The starting design is an antibody Fv that sits on a loop-rich face of the vanillate O-demethylase ferredoxin subunit from Actinomycetes, with both chains making contact. Every structure described here, and every gain, loss or lack of effect, is computed rather than measured.

Target sequence: MTEHAPASFEIELRRTGVVRVVPADRTALEIVRQELPHAEFNCLQGECGACVATVLDGIPDHRDTVLSQRARDAGKRVILCVSRSLTPRLAVDL

Starting design: VH: QITLKESGPTLVKPTQTLTLTCTFSGFSLSTRNISVSWIRQPPGKALEWLALIFDLDRKVNNPSLKSRLTVTKDTSKNQVVLTMTNMDPVDTATYYCARSGNGEGFGYWGQGTLVTVSS VL: DIQMTQSPSSLSTSVGDRVTITCRASQGISEFLAWYQQKPGKAPKLLIYEASSLASGVASRFSGSGSGTDFTFTISSLQPEDVATYFCQQRFSSPSTFGQGTKLEIK

The predicted pose of the binder on its target:
């Protein structure tokens, strides 16, 4: 049985002006909080909206249960505590 | 056709443990973005969210009830089980299971089961 | 926990009237707000999600608006079958919390 680990990707914090690697064993929220210690979160399980961010570029890999299917398909929101990226880089309005 | 149904005792004595089972069909908890929640409603009062479970390793409990709640699933039976310890008369309520998924709120509910906690 | 406060707590009005119910969150919840209808002895029914999106199979006379802390639910023309209790739910912060409800009756 083979299990694939999540791939690393880059997160660009567009308003902050930095790009950071999100390793396979870390969440985007963890990396964002290294740059923005006050970034909001709550459940950390993808069931609430507290860690939502606006996507400016890239395609999210949605793993939450709180965004609607329409919102996930549109790709303009991402839940940072659980979701990742299908593209090598995800740019967010932070 | 998505359905959910609650089953379990309707009368429980104070201090006993309540075990409720939600049996569902028409979806799988291994599907991304789908969860099952337990929600209760005391007579004449607001709904209170209790807990949820989705994919194998993710569960969330209401912190106000933290150590009293356990939620588990049995994938082979399409069931989610709520266990609530140390029941008290204030826990008398109708207990629902509901599917929360696709971010559309709780679109599918069981019919509910009234649990009375009384000597 | 985020408290959801509804207004009014009850409302009695006539068939054909416009009904407005409000919900206020104790802190910002973006658009993570749903509206439900509940009839006596029945489970809640989802009407509106993400503040303003109509759930599948729900009549177009129901609508929702707002973001942040102040939200409005509207029935454009009240029908007899709309007699029920209505309440909001936030899904922005765990635990998800519900408004206390607004009981709607027909004169």
């Amino acid at each position: 049985m083979t299990e694939h680990a999540p791939a690393s990707f880059e997160i660009e914090l567009r308003r902050t002006g930095v790009v950071r690697v999100v390793p396979a064993d870390r969440t985007a929220l963890e990396i964002v909080r290294q740059e923005l210690p006050h970034a909001e979160f709550n459940c950390l399980q993808g069931e609430c909206g507290a860690c939502v961010a606006t996507v400016l570029d890239g395609i999210p890999d949605h793993r939450d249960t709180v965004l609607s299917q329409r919102a996930r398909d549109a790709g303009k929101r991402v839940i940072l505590c659980v979701s990742r990226s299908l593209t090598p880089r995800l740019a967010v309005d932070l | 056709q998505i359905t959910l149904k609650e089953s379990g005792p309707t009368l429980v004595k104070p201090t006993q443990t309540l075990t409720l089972t939600c049996t569902f069909s028409g979806f799988s908890l291994s599907t991304r973005n789908i969860s099952v929640s337990w929600i209760r409603q005391p007579p004449g009062k607001a709904l209170e969210w209790l807990a949820l479970i989705f994919d194998l390793d993710r569960k969330v409990n209401n912190p106000s009830l933290k150590s009293r709640l356990t939620v588990t699933k049995d994938t082979s039976k399409n069931q989610v089980v709520l266990t609530m310890t140390n029941m008290d008369p204030v826990d008398t309520a109708t207990y629902y299971c509901a599917r929360s998924g696709n971010g559309e709120g709780f679109g599918y509910w069981g019919q509910g089961t009234l649990v009375t906690v009384s000597s | 926990d985020i408290q959801m406060t509804q207004s009014p707590s009850s409302l009695s009005t006539s068939v054909g009237d416009r009904v407005t119910i409000t919900c206020r969150a104790s802190q910002g919840i973006s658009e993570f707000l749903a509206w439900y209808q509940q009839k006596p002895g029945k489970a809640p029914k989802l009407l509106i999600y993400e503040a303003s999106s109509l759930a599948s199979g729900v009549a177009s006379r129901f609508s929702g608006s707002g973001s942040g802390t102040d939200f409005t639910f509207t029935i454009s023309s009240l029908q007899p079958e709309d007699v029920a209790t209505y309440f909001c739910q936030q899904r922005f912060s765990s635990p998800s919390t519900f408004g206390q409800g607004t009981k709607l009756e027909i004169k």

Binder residues carry H: (heavy) or L: (light), target residues have no prefix, and numbering is sequential along each chain. The heavy chain meets Q45, E47 and the loop from D61 to T65, while the light chain covers N42, G49, A50 and V66 to S68. Each candidate is made from, and compared with, the best design so far, called the reference.

H:F54 rests against Q45 and T65, and H:S100 only grazes T65. What does H:F54D + H:S100N do? It is predicted to improve binding greatly and becomes the reference. The aspartate still touches T65, the new asparagine hydrogen-bonds to the T65 backbone, and H:N33 gains a bond to the H62 backbone. Better polar pairing may be responsible, but neither mutation can be credited alone.

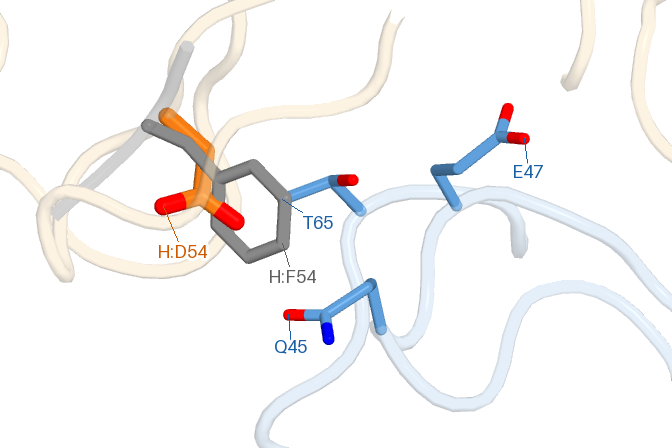
H:F54D beside Q45, E47 and T65, with the old side chain gray, the new one orange and target residues blue. The close-ups each come from a single predicted structure, whose polar contacts are dashed; the text follows the consensus of the predictions, so the two can differ.

L:R91 hydrogen-bonds to the backbones of E47, G49 and T65 and leans on V66. How does L:R91K fare? It is predicted to be neutral, so arginine stays. Lysine keeps the G49 main-chain bond and the V66 contact, suggesting that the other bonds are dispensable.

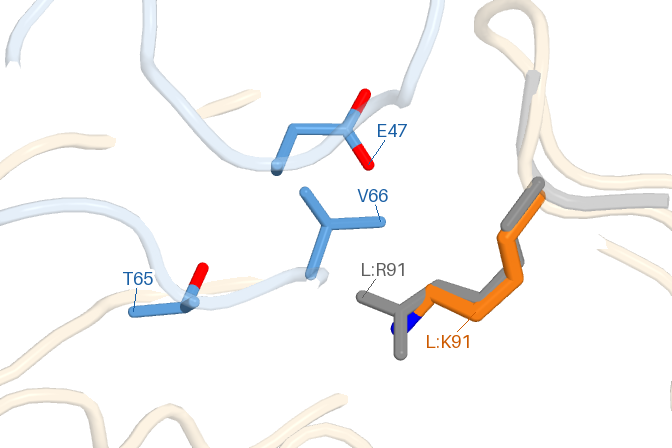
L:R91K with E47, T65 and V66.

What about L:E31D, which shortens an acid that scarcely meets R77? This is predicted to be beneficial and is carried forward. Aspartate forms a salt bridge with R77, probably because the shorter side chain positions its charge better.

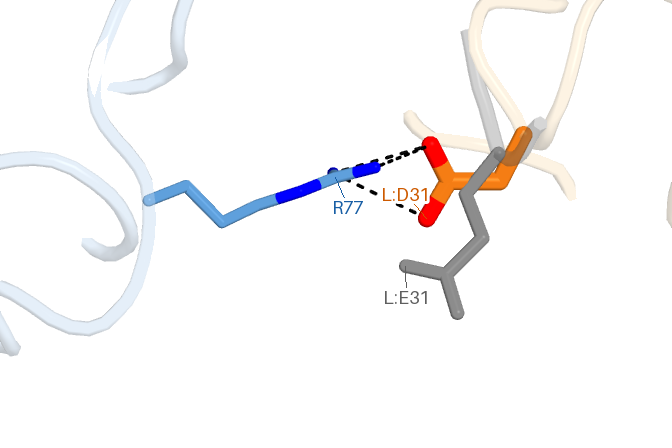
L:E31D next to R77.

L:F32 lies against G49, V52, V66, L67 and R77. What follows from L:F32L? The mutation is predicted to impair binding severely. Leucine reaches only G49, so this largely nonpolar patch seems to need the breadth of the ring as well as hydrophobicity.

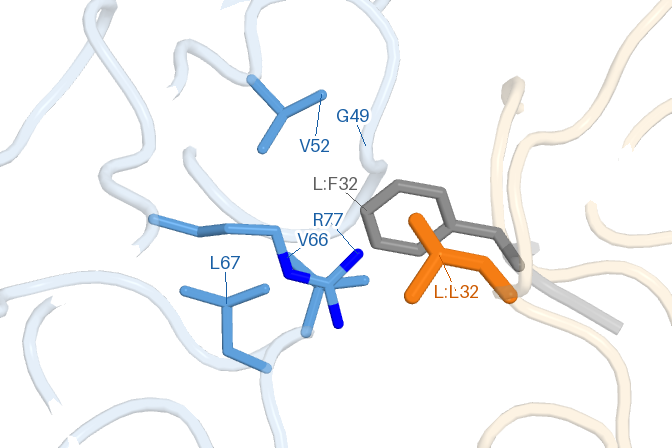
L:F32L among G49, V52, V66, L67 and R77.

H:G101 brushes T65 and R72. How does H:G101Y + L:F32Y do, given that it also adds a hydroxyl to the ring over V52 and L67? It is predicted to be very harmful. No reliable pose emerges, so contacts cannot explain the result or show which tyrosine is responsible.

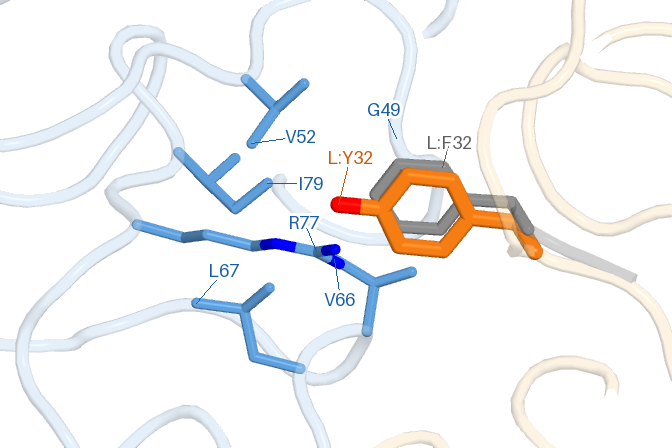
L:F32Y with G49, V52, V66, L67, R77 and I79.

H:R58 touches Q45 and hydrogen-bonds to the backbones of Q45 and R63. What is the effect of H:R58Y? It is predicted to be strongly deleterious. Tyrosine still touches Q45 but loses those bonds, probably because it cannot match arginine's reach and ability to donate to separate carbonyls.

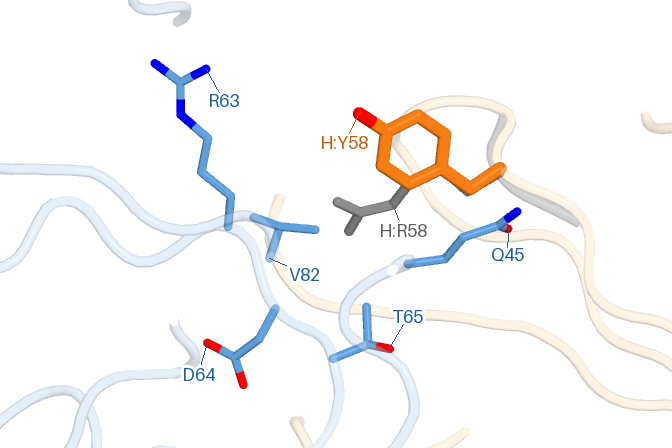
H:R58Y near Q45, R63, D64, T65 and V82.

What if H:R58L + L:S94T replaces that same arginine along with a serine bonded to N42 and E47? The pair is predicted to impair binding greatly. The antibody docks differently, with the leucine against V19 and R20 and the threonine faintly touching E12 and R14. Lost polar anchors could explain the move, though the mutations cannot be separated.

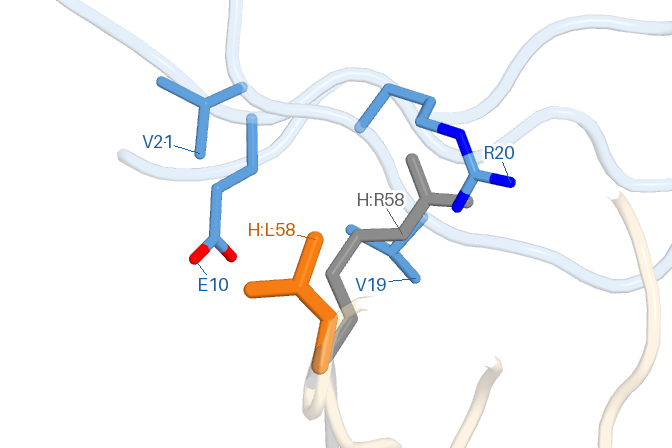
H:R58L near E10, V19, R20 and V21, with the reference binder laid onto the candidate's pose.

L:S53 makes only a glancing contact with R70. Does L:S53Q matter? It is predicted to be harmless but no better, and is not kept. Glutamine and L:Y49 both settle against R70, where extra contact apparently adds little.

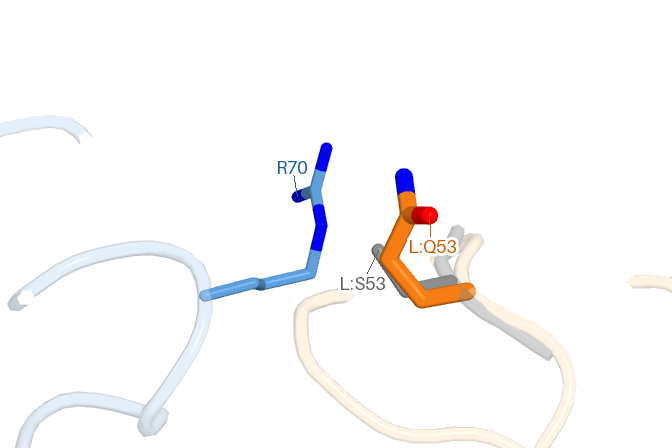
L:S53Q beside R70.

H:L52 rests on E47, while H:G103 skims L67, S68, Q69 and R72. What comes of H:L52M + H:G103A? The candidate is predicted to be neutral, leaving the reference unchanged. Methionine still meets E47, and alanine hardly touches the target. H:W49 gains contact with E47 as H:V60 loses it, perhaps an even trade.

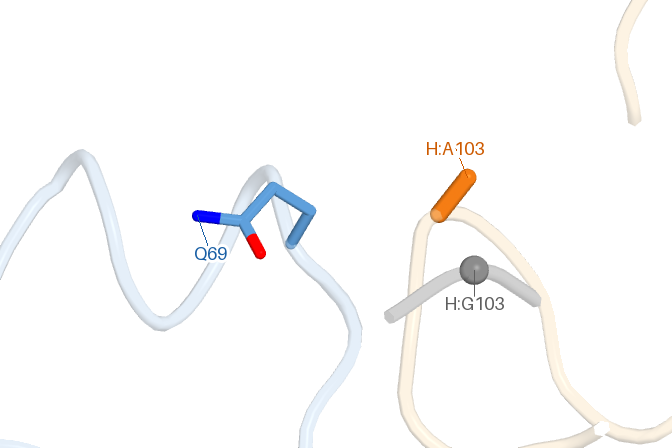
H:G103A next to Q69.

How about L:F32H, which puts a different ring on the patch around V52, V66 and L67? It is predicted to be highly deleterious. The complex cannot be modelled confidently, but a smaller, more polar ring plausibly suits these nonpolar neighbours poorly.

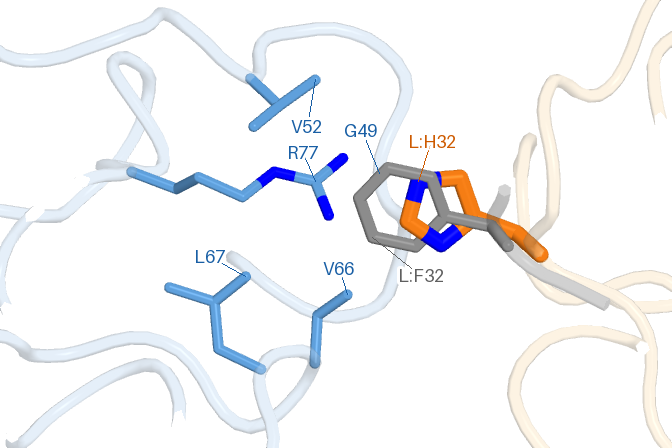
L:F32H with G49, V52, V66, L67 and R77.

H:D55 lightly touches T65, and framework residue L:Y49 lies on S68. Where does H:D55P + L:Y49E lead? It is predicted to impair binding sharply. With no dependable pose, the cause is uncertain: proline might distort its loop, or glutamate might be a poor substitute for the ring.

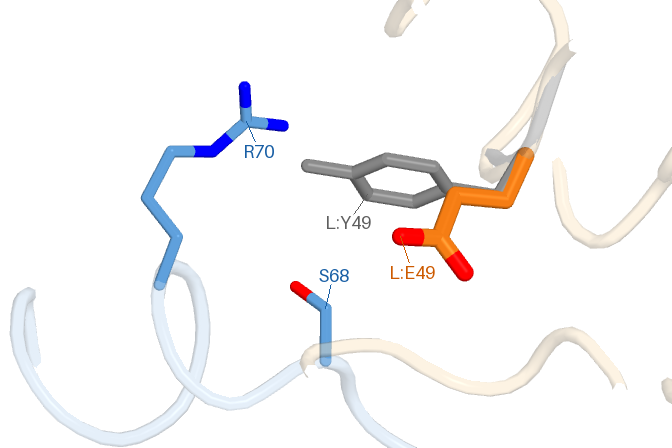
L:Y49E near S68 and R70, with the candidate laid onto the reference pose.

L:S94 hydrogen-bonds to the E47 side chain and, through its own backbone, to N42. What happens with L:S94K? The mutation is predicted to be very harmful. Lysine keeps the N42 bond and lies against C43 and E47, but bonds to the E47 backbone instead. Despite the complementary charge, it may be too long for this site.

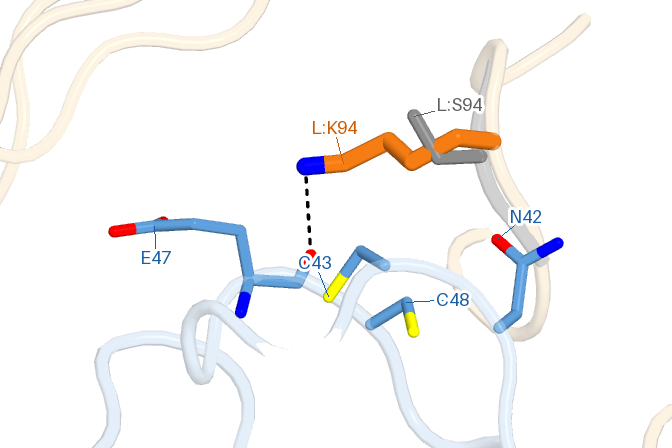
L:S94K among N42, C43, E47 and C48.

H:D54 sits against T65, so what does the nonpolar swap H:D54L bring? It is predicted to impair binding. Leucine keeps that contact, but H:R58 stops packing against Q45 and L:F92 against E40. The position may prefer a small polar residue, although its own contacts do not show why.

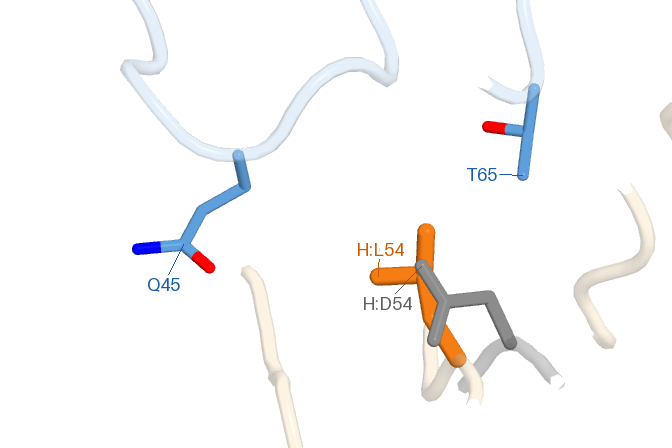
H:D54L beside Q45 and T65.

H:N33 bonds to the backbones of H62 and D64 and touches R72. How does H:N33E compare? It is predicted to be strongly deleterious. Glutamate only grazes the target, and the neighbouring salt bridge from H:R32 to D61 disappears. A likely reason is that a carboxylate cannot donate hydrogen bonds as the amide does.

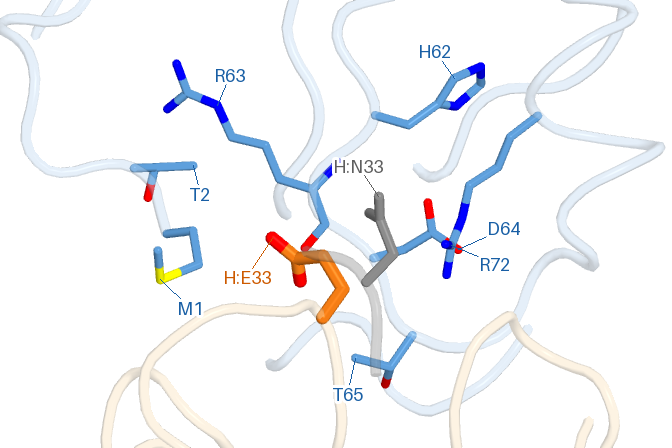
H:N33E with nearby target residues including H62, R63, D64, T65 and R72.

In the current reference, L:R91 bonds to the backbones of G49, T65 and V66 and packs against V66. What does L:R91L do? It is predicted to be harmful. Only the G49 main-chain bond survives. Since lysine is tolerated, the important feature is probably positive charge or enough length to lie along V66.

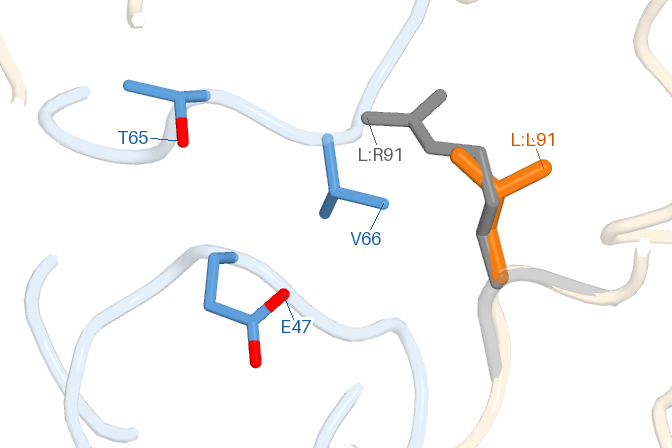
L:R91L near E47, T65 and V66.

L:F92 covers E40, G49 and A50 and forms main-chain bonds with G49 and A50. What about L:F92L? This is predicted to be deleterious. Leucine preserves the G49 and A50 contacts but misses E40, and L:F32 loses touch with R77, suggesting that the ring's reach is useful.

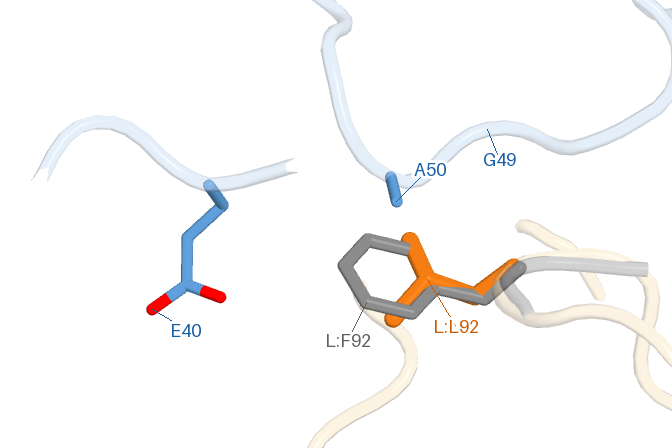
L:F92L with E40, G49 and A50.

H:V60 presses against Q45 and E47. How does H:V60S turn out? It is predicted to be helpful and joins the reference. Serine stays against E47 and now hydrogen-bonds to it, so a hydroxyl appears to suit this acid better than a nonpolar branch does.

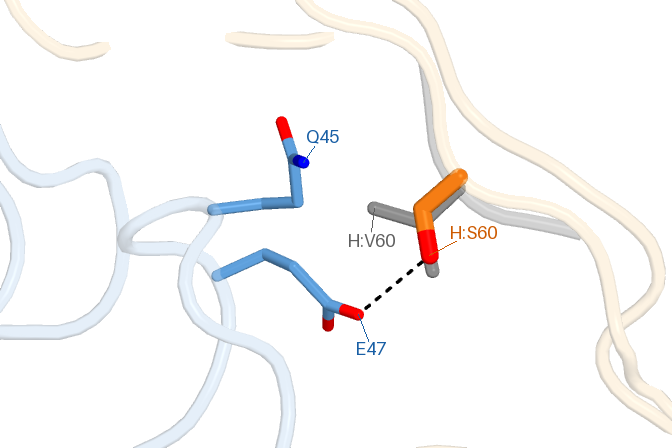
H:V60S beside Q45 and E47.

What does L:F92V + L:S94D do, replacing both the ring over E40, G49 and A50 and the serine bonded to N42 and E47? It is predicted to impair binding severely. No trustworthy pose is available to apportion the effect, though valine offers less surface and aspartate could repel E47.

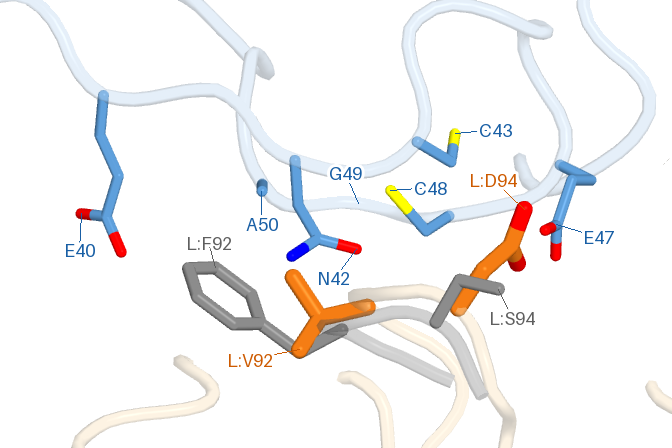
L:F92V + L:S94D laid onto the reference pose, near E40, N42, C43 and E47 to A50.

The best design overall carries H:F54D + H:V60S + H:S100N + L:E31D. It is predicted to bind far better than the start, and its interface is modelled with confidence.

Its sequence: VH: QITLKESGPTLVKPTQTLTLTCTFSGFSLSTRNISVSWIRQPPGKALEWLALIDDLDRKSNNPSLKSRLTVTKDTSKNQVVLTMTNMDPVDTATYYCARNGNGEGFGYWGQGTLVTVSS VL: DIQMTQSPSSLSTSVGDRVTITCRASQGISDFLAWYQQKPGKAPKLLIYEASSLASGVASRFSGSGSGTDFTFTISSLQPEDVATYFCQQRFSSPSTFGQGTKLEIK

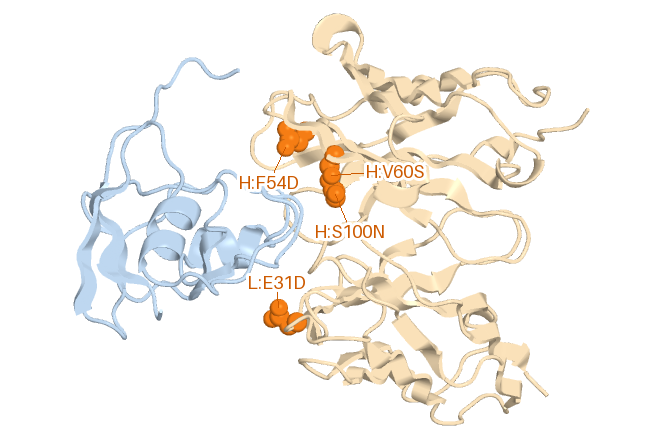
The whole final complex, with the target pale blue, the binder pale orange and side chains that differ from the start as orange spheres.

The predictions favor a binder that supplies hydrogen bonds to this target's exposed loop backbone, through asparagine at H:33, arginine at H:58 and the main chain of L:91 and L:92. They favor phenylalanine at L:32 over the nonpolar patch and at L:92 beside it, with a long, positive side chain at L:91. Small polar residues suit the charged partners: serines at H:60 and L:94 for E47, and aspartate at L:31 for R77. Aspartate at H:54 and asparagine at H:100 are favored as a pair.

By the same predictions, a designer should avoid shrinking those phenylalanines, removing the donors at H:33 and H:58, or placing leucine at H:54 or L:91. Extra contact at R70 brings no expected gain, and an opposite charge alone is not enough, as lysine at L:94 suggests: the side chain also has to fit the site.